A phenylalanine stands out from a β-strand at this site on a type II toxin-antitoxin system HicA family toxin from Nitrososphaerota. The site spans the neighbouring strands and a helix, and the binder was a 71-residue miniprotein. However plausible they look, all structures and binding effects here were computed, not measured.

Target sequence: MGKIPRVSGNQLIKYLVNKKGFQVSHRKGSHVSLQHDTKHTFTSIPSKNDDLGTGLMLQILDDCGITREEFISDYQSGLLK

Starting binder: QVERRGNEWSARATFPDGSTVLQIGERYPSGRLLPWMEFEPADPRNPPSDLAVVRATRRLYRRVLAAILAQ

The two are predicted to dock like this:
Amino acid sequence: MGKIPRVSGNQLIKYLVNKKGFQVSHRKGSHVSLQHDTKHTFTSIPSKNDDLGTGLMLQILDDCGITREEFISDYQSGLLK
Amino acid sequence: QVERRGNEWSARATFPDGSTVLQIGERYPSGRLLPWMEFEPADPRNPPSDLAVVRATRRLYRRVLAAILAQ
């Protein structure tokens, strides 16, 4: 079981928008709403530069339908810059 | 729990400290769903944890989506 690398909320938002086809549906206050038209999925992400907690990050990835394996592969390929 | 006003469905969660999460789903005539949420902390200096907010959002989204699909 590989450790999942940690990223900030802002890095995760950029990754989802730029690499996974998510769109920002709302940006007000501390959380950003992200949705995906064809996956019919939704999540909210704290817009911060500090690393997300592991549990929070795993819940967001689960909301988005992104497996641990997919995320680790993308991270190792430099998609979370 | 889920309220509907025209093409807009919403659900609300209130935390013990009075903070709220409002989850909205607006449905366009095309059938496209636009979901979004708003989080309002009762005290911005001491809000509920980010994990609690995101978990509440997931729960509310599932309720809103279920209500829309039961349409």

In the starting model, that residue, the target's Phe42, touched binder residues Gln23, Pro35, Met37, Thr57 and Tyr61. The binder's fourth strand made backbone hydrogen bonds to the target's strands, while its helix reached the target's Lys48, Leu56, Gln59, Asp62 and Asp63. This design began as the current lead.

## Trial 1: positions 32, 35 and 61

The binder was changed by swapping arginine 32 to glutamate, proline 35 to leucine and tyrosine 61 to lysine. What followed was a large predicted impairment of binding. Arg32 had formed a salt bridge with the target's Asp37, which glutamate might repel, while Pro35 and Tyr61 had rested on the target's Phe42. The variant could not be placed reliably, and no swap could be blamed alone.

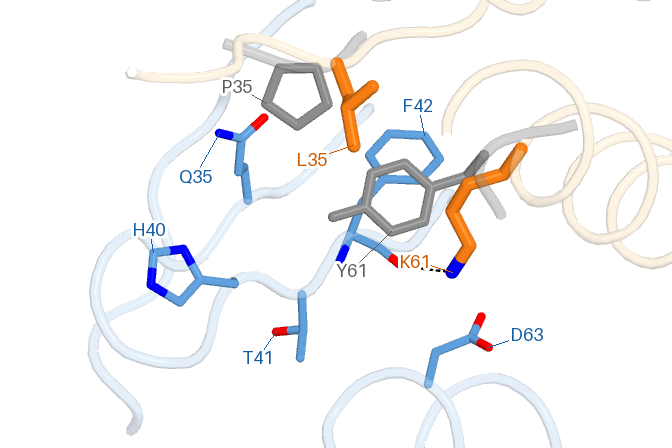
Proline 35 to leucine and tyrosine 61 to lysine near the target's Gln35 and Phe42, with old side chains gray, new ones orange and target residues blue. Throughout, dashed lines are the polar contacts of just the one model drawn; the text counts only contacts that most of the models share.

## Trial 2: position 61

With tyrosine 61 swapped to isoleucine, predicted binding was far weaker than for the current lead. From the binder's helix, Tyr61 had hydrogen-bonded to the backbone of the target's His40 and leaned on its Phe42. No dependable binding position emerged for the variant, suggesting that hydrophobic bulk alone could not replace the ring.

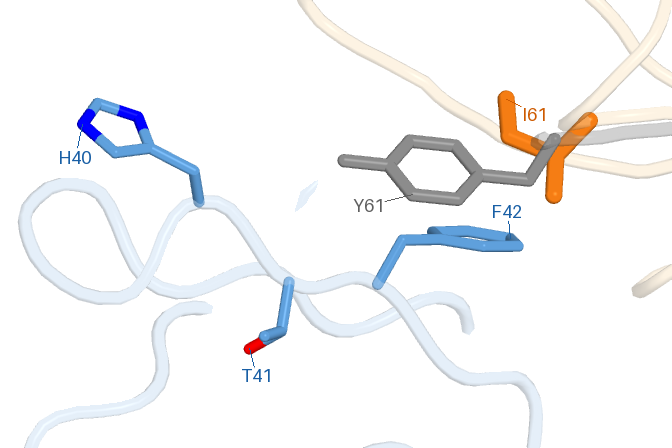
Tyrosine 61 to isoleucine beside the target's His40, Thr41 and Phe42.

## Trial 3: positions 23, 36 and 51

The variant with glutamine 23 to methionine, tryptophan 36 to aspartate and leucine 51 to phenylalanine was dropped, as it was modelled to bind far worse. On the target, the glutamine had touched Phe42, the tryptophan Ser25 and His26, and the leucine Leu56. Trading a broad ring for a small acid may have been costly, but the swaps came together and the new complex was too uncertain to read.

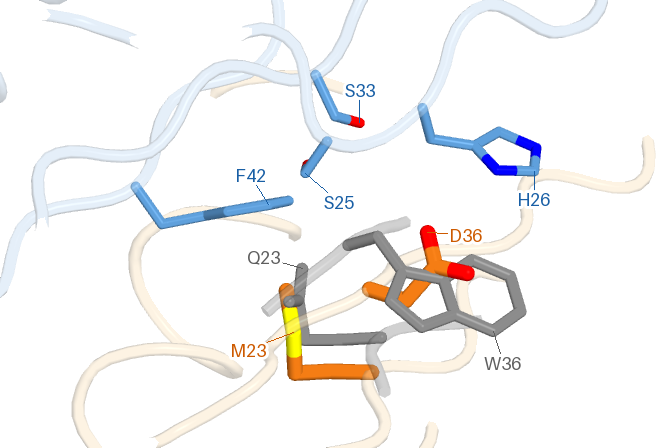
Tryptophan 36 to aspartate and glutamine 23 to methionine near the target's Ser25, His26 and Phe42.

## Trial 4: position 61

After the swap of tyrosine 61 to arginine, the binder was predicted to hold the target much more loosely than the current lead did. Its placement became uncertain. Arginine can donate hydrogen bonds, but its flexible, charged chain probably made a poor substitute for a ring against the target's Phe42.

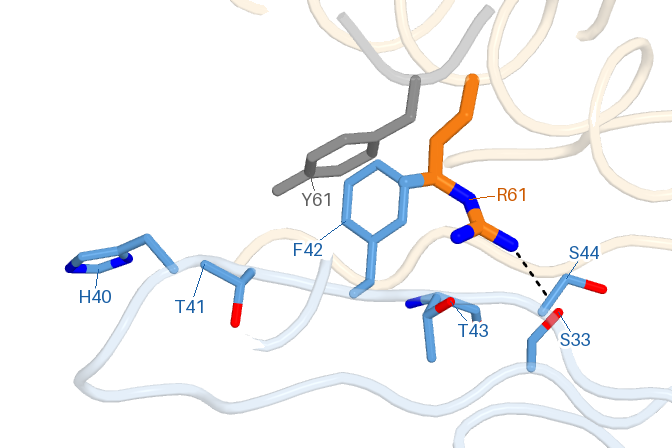
Tyrosine 61 to arginine with the target's His40, Phe42 and Ser44.

## Trial 5: position 61

Swapping tyrosine 61 to lysine was expected, from the computation, to weaken binding greatly. Again the complex was ill defined, plausibly because the target's Phe42 had lost its aromatic partner. This swap could have sufficed for the loss in trial 1, though that did not clear its companions there.

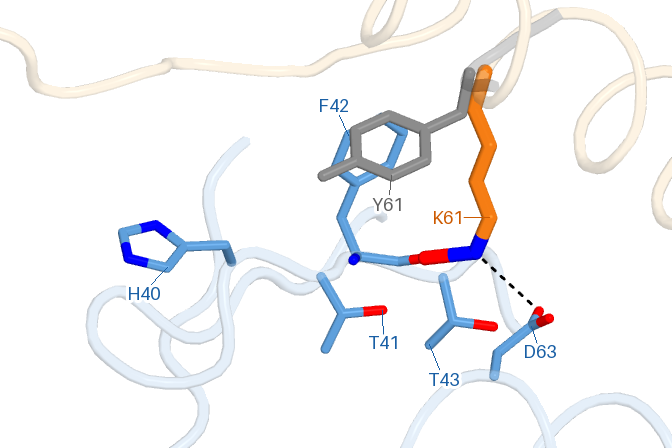
Tyrosine 61 to lysine with the target's His40, Phe42 and Asp63.

## Trial 6: positions 55 and 61

The binder took arginine 55 to serine and tyrosine 61 to glutamine, and the computed result was impaired binding. Ser55 preserved a hydrogen bond to the target's Gln59. Gln61 still touched the target's Phe42 but lost the bond to its His40 backbone, and the binder's Thr57 came away from Phe42. Poorer packing around that ring seemed the likelier cause.

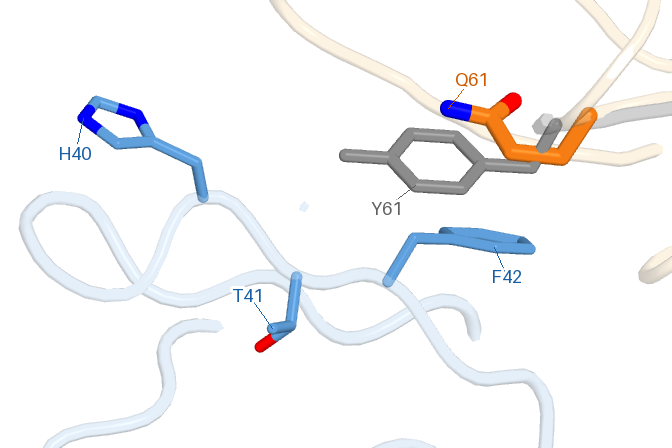
Tyrosine 61 to glutamine beside the target's His40, Thr41 and Phe42.

## Trial 7: position 35

With proline 35 swapped to phenylalanine, predicted binding was stronger, and this variant became the current lead. In the fourth strand, Phe35 kept the backbone hydrogen bond to the target's Ser25 and the contact with its Phe42. Both Phe35 and the binder's Leu33 also gained backbone bonds to the target's Gln35.

Proline lacks a backbone NH and fits strands poorly, so replacing it probably let the strands pair further. That apparently outweighed losses elsewhere, including hydrogen bonds to the target's His26 and Ser44.

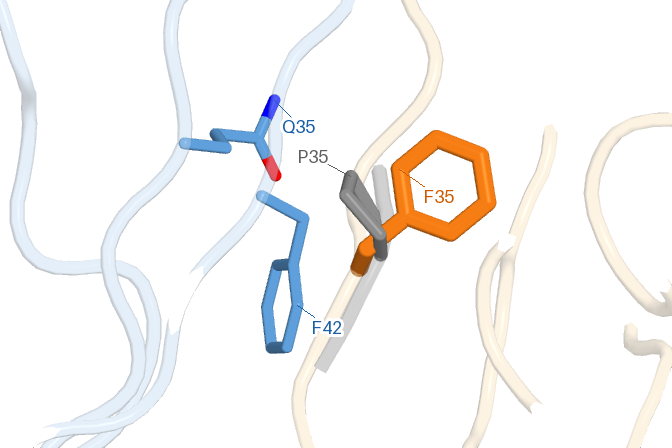
Proline 35 to phenylalanine beside the target's Gln35 and Phe42.

## Trial 8: positions 50, 53 and 58

The variant with aspartate 50 to glutamate, valine 53 to alanine and arginine 58 to alanine was discarded, with far worse predicted binding. Of these helix residues, Glu50 kept the salt bridge to the target's Lys48, but Ala53 no longer reached its His31, and Ala58 gave up the bridges to its Asp62 and Asp63. Losing that charge pairing was a likely cause, though not an isolated one.

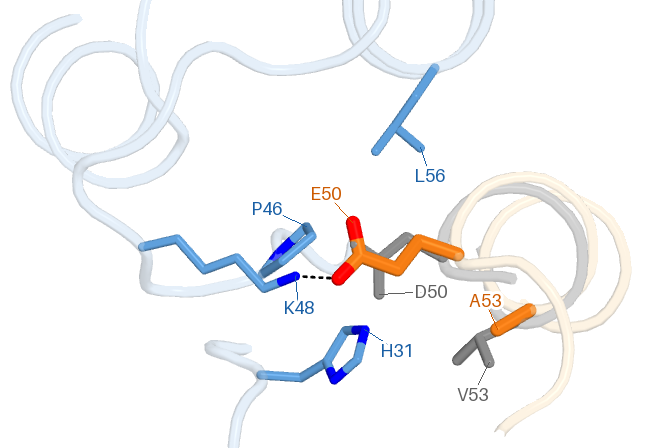
Aspartate 50 to glutamate and valine 53 to alanine near the target's His31, Pro46 and Lys48.

## Trial 9: position 50

After aspartate 50 went to alanine, the binder's modelled grip was far looser than the current lead's. Asp50 had lain against the target's Pro46 and Leu56 and paired with its Lys48. The variant had no trustworthy placement, suggesting that the acid helped anchor the binder's helix.

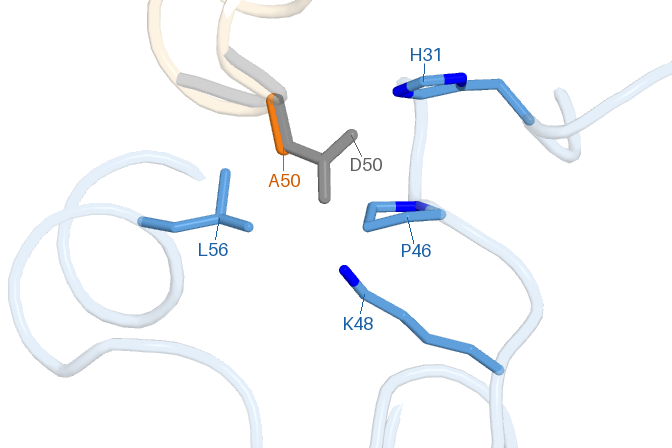
Aspartate 50 to alanine, overlaid on the earlier design's pose, near the target's Pro46, Lys48 and Leu56.

## Trial 10: positions 32, 38 and 50

Swapping arginine 32 to isoleucine, glutamate 38 to leucine and aspartate 50 to glycine was predicted to weaken binding severely. Glu38 had only grazed the target's His26 and Lys28, whereas the other swaps removed the charged partners of its Asp37 and Lys48. The new contacts were uncertain, but trial 9 suggested that losing Asp50 could have been enough.

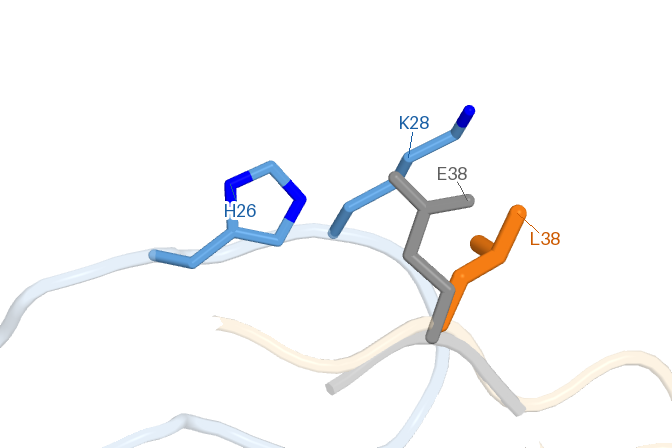
Glutamate 38 to leucine, overlaid on the earlier design's pose, near the target's His26 and Lys28.

## Trial 11: position 61

The binder was altered by swapping tyrosine 61 to alanine, and a large drop in predicted binding followed. Ala61 still touched the target's Phe42, but lost the contact with its Thr41 and the hydrogen bond to its His40 backbone. A methyl group presumably filled too little of the space the ring had occupied.

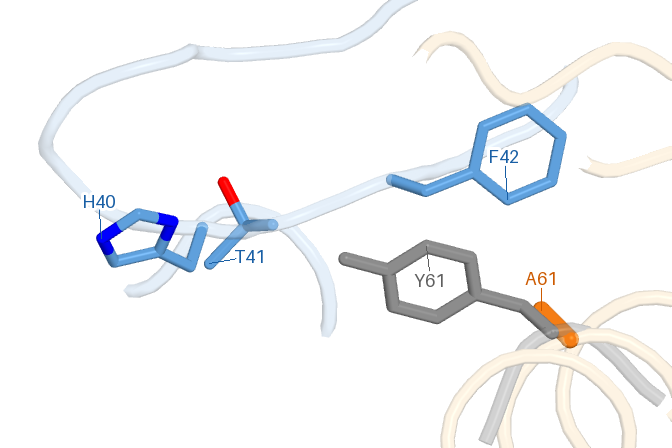
Tyrosine 61 to alanine beside the target's His40, Thr41 and Phe42.

## Trial 12: positions 34, 56 and 61

With leucine 34 to arginine, alanine 56 to leucine and tyrosine 61 to histidine in place, computed binding was stronger, and all three swaps entered the current lead. Leu34 had only brushed the target's Ser25, while Arg34 lay against it and hydrogen-bonded to its backbone. Leu56, like the alanine before it, made no lasting contact.

His61, a smaller aromatic ring that can also donate a hydrogen bond, kept the links to the target's His40 backbone and Phe42. The binder's Leu33 and Leu65 also closed onto His40. The gain could not be assigned to any one swap.

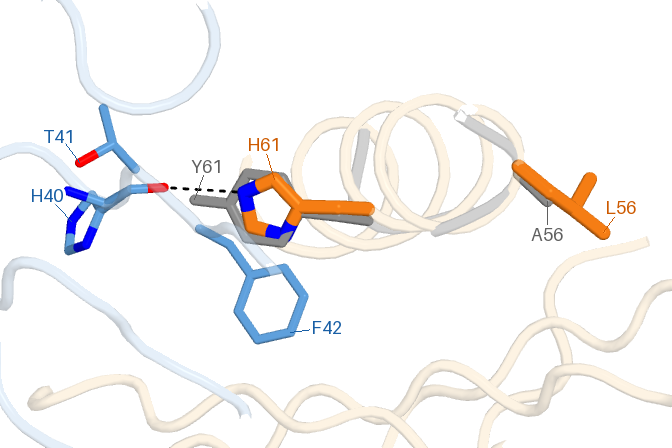
Tyrosine 61 to histidine and alanine 56 to leucine, with the target's His40, Thr41 and Phe42.

## Trial 13: positions 35, 39 and 61

The variant with phenylalanine 35 to tyrosine, phenylalanine 39 to glutamine and histidine 61 to phenylalanine brought no clear predicted gain or loss and was not kept. Tyr35 preserved the strand pairing, and Gln39 gained hydrogen bonds to the target's Ser30 and His31. Phe61 lay against the target's His40, Thr41 and Phe42 without the backbone bond. Gains and losses may have cancelled, or a ring at 61 may have mattered more than its hydrogen bond.

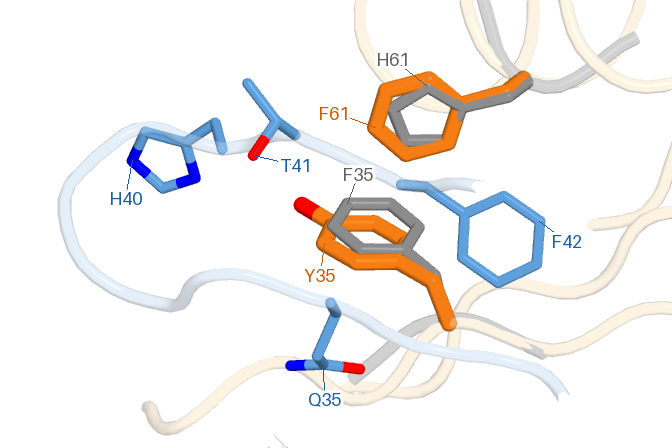
Phenylalanine 35 to tyrosine and histidine 61 to phenylalanine near the target's Gln35, His40 and Phe42.

## Trial 14: position 51

After the swap of leucine 51 to glutamate, the binder was predicted to hold on more loosely than the current lead. Leu51 had nestled against Leu56 and Gln59 on the target's helix, whereas Glu51 hardly reached that leucine. The binder's Arg58 also lost its bridge to the target's Asp62. A charge probably suited this nonpolar patch poorly.

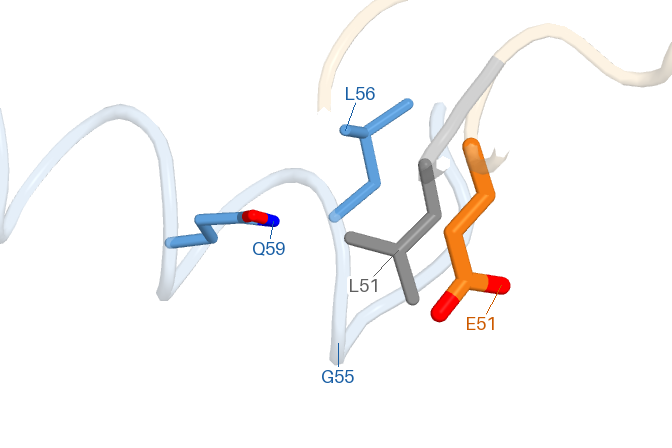
Leucine 51 to glutamate beside the target's Gly55, Leu56 and Gln59.

## Trial 15: position 33

Swapping leucine 33 to threonine was predicted to leave binding about as it was, and the current lead stayed. The backbone bond to the target's Gln35 survived, as befits a bond needing no particular side chain. The target's His40 lost its packing with binder positions 33 and 65 and its hydrogen bond from His61, at little apparent cost.

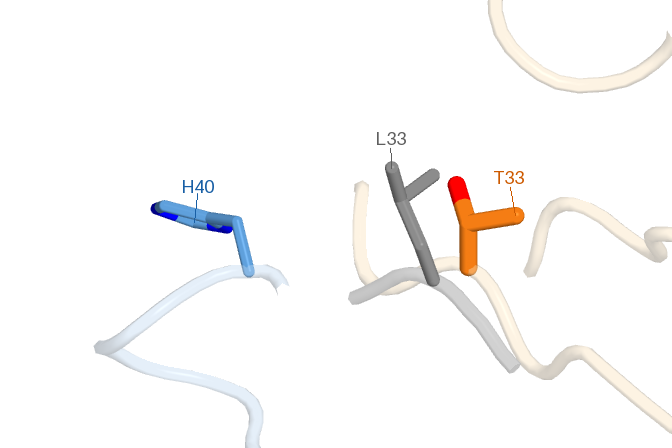
Leucine 33 to threonine beside the target's His40.

## Trial 16: positions 50 and 58

The binder received aspartate 50 to asparagine and arginine 58 to proline, and modelled binding was heavily impaired. Neutral Asn50 stayed against the target's Pro46 but formed no salt bridge with its Lys48, and Pro58 lost the bridges to its Asp62 and Asp63. Proline may also have strained the binder's helix, though these effects could not be separated.

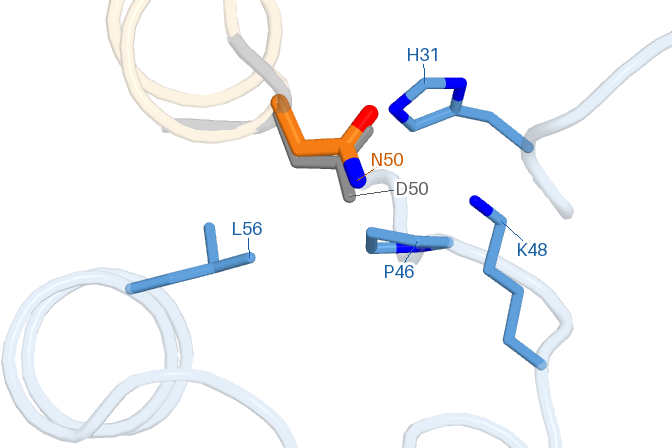
Aspartate 50 to asparagine near the target's Pro46 and Lys48.

## Trial 17: positions 11 and 54

With alanine 11 to glutamate and valine 54 to alanine in place, predicted binding was stronger, and the variant became the current lead. Position 11, in the second strand, had no stable target contact before or after. Val54 had touched the target's Leu56, whereas Ala54 made a backbone hydrogen bond to its Gln59.

The binder's Arg58 also settled against Gln59 and bonded to its backbone, although binder residues 51, 53 and 55 lost some packing. The smaller side chain may have let the helices sit differently, but a contribution from Glu11 could not be excluded.

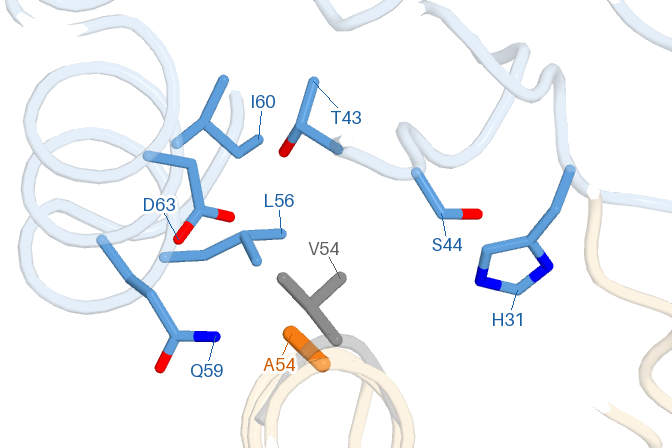
Valine 54 to alanine near the target's Leu56, Gln59 and Asp63.

## Trial 18: position 55

After arginine 55 went to glutamine, the binder was computed to hold on about as tightly as the current lead, and the swap was not kept. Both side chains only skimmed the target's Gln59, so there was probably little to lose.

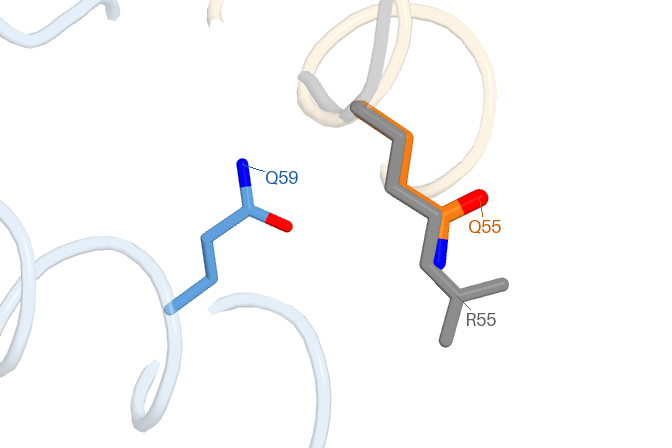
Arginine 55 to glutamine beside the target's Gln59.

## What the target wanted

The best design came from trial 17 and was predicted to bind far better than the start, with a confidently modelled interface. It carried the swaps from trials 7, 12 and 17, giving Glu11, Arg34, Phe35, Ala54, Leu56 and His61.

Final binder: QVERRGNEWSERATFPDGSTVLQIGERYPSGRLRFWMEFEPADPRNPPSDLAVARLTRRLHRRVLAAILAQ

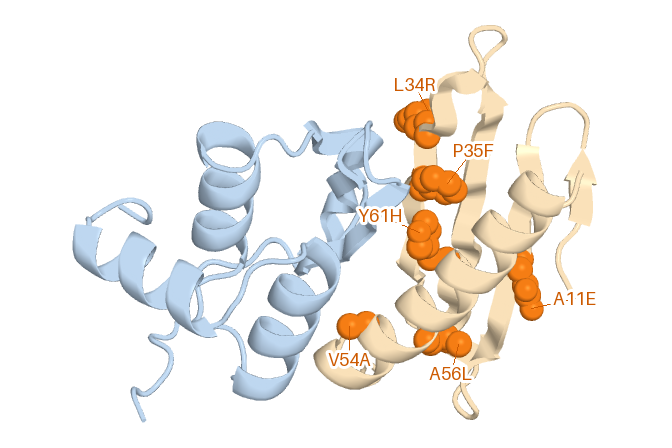
The whole final complex, with the target pale blue, the binder pale orange and side chains that differ from the start as orange spheres.

The predictions favored a binder strand whose backbone, at positions 33, 35 and 37, bonded to the target's Ser25, Ser33 and Gln35. Phenylalanine suited position 35 better than proline, and joined the binder's Gln23, Met37, Thr57 and His61 around the target's Phe42. At position 61 they favored an aromatic ring, as designs with isoleucine, lysine, arginine, glutamine or alanine there all fared worse.

Around that core they favored matched charges: aspartate at 50 for the target's Lys48 and, on evidence from combined swaps only, arginine at 58 for its Asp62 and Asp63 and at 32 for its Asp37. Facing the target's helix, they favored nonpolar leucine at 51 and possibly a small residue at 54, while positions 33 and 55 each tolerated a neutral polar replacement. The changes to avoid, by these predictions, were removing the ring at 61, putting an acid at 51 and stripping the charges from 50 and 58.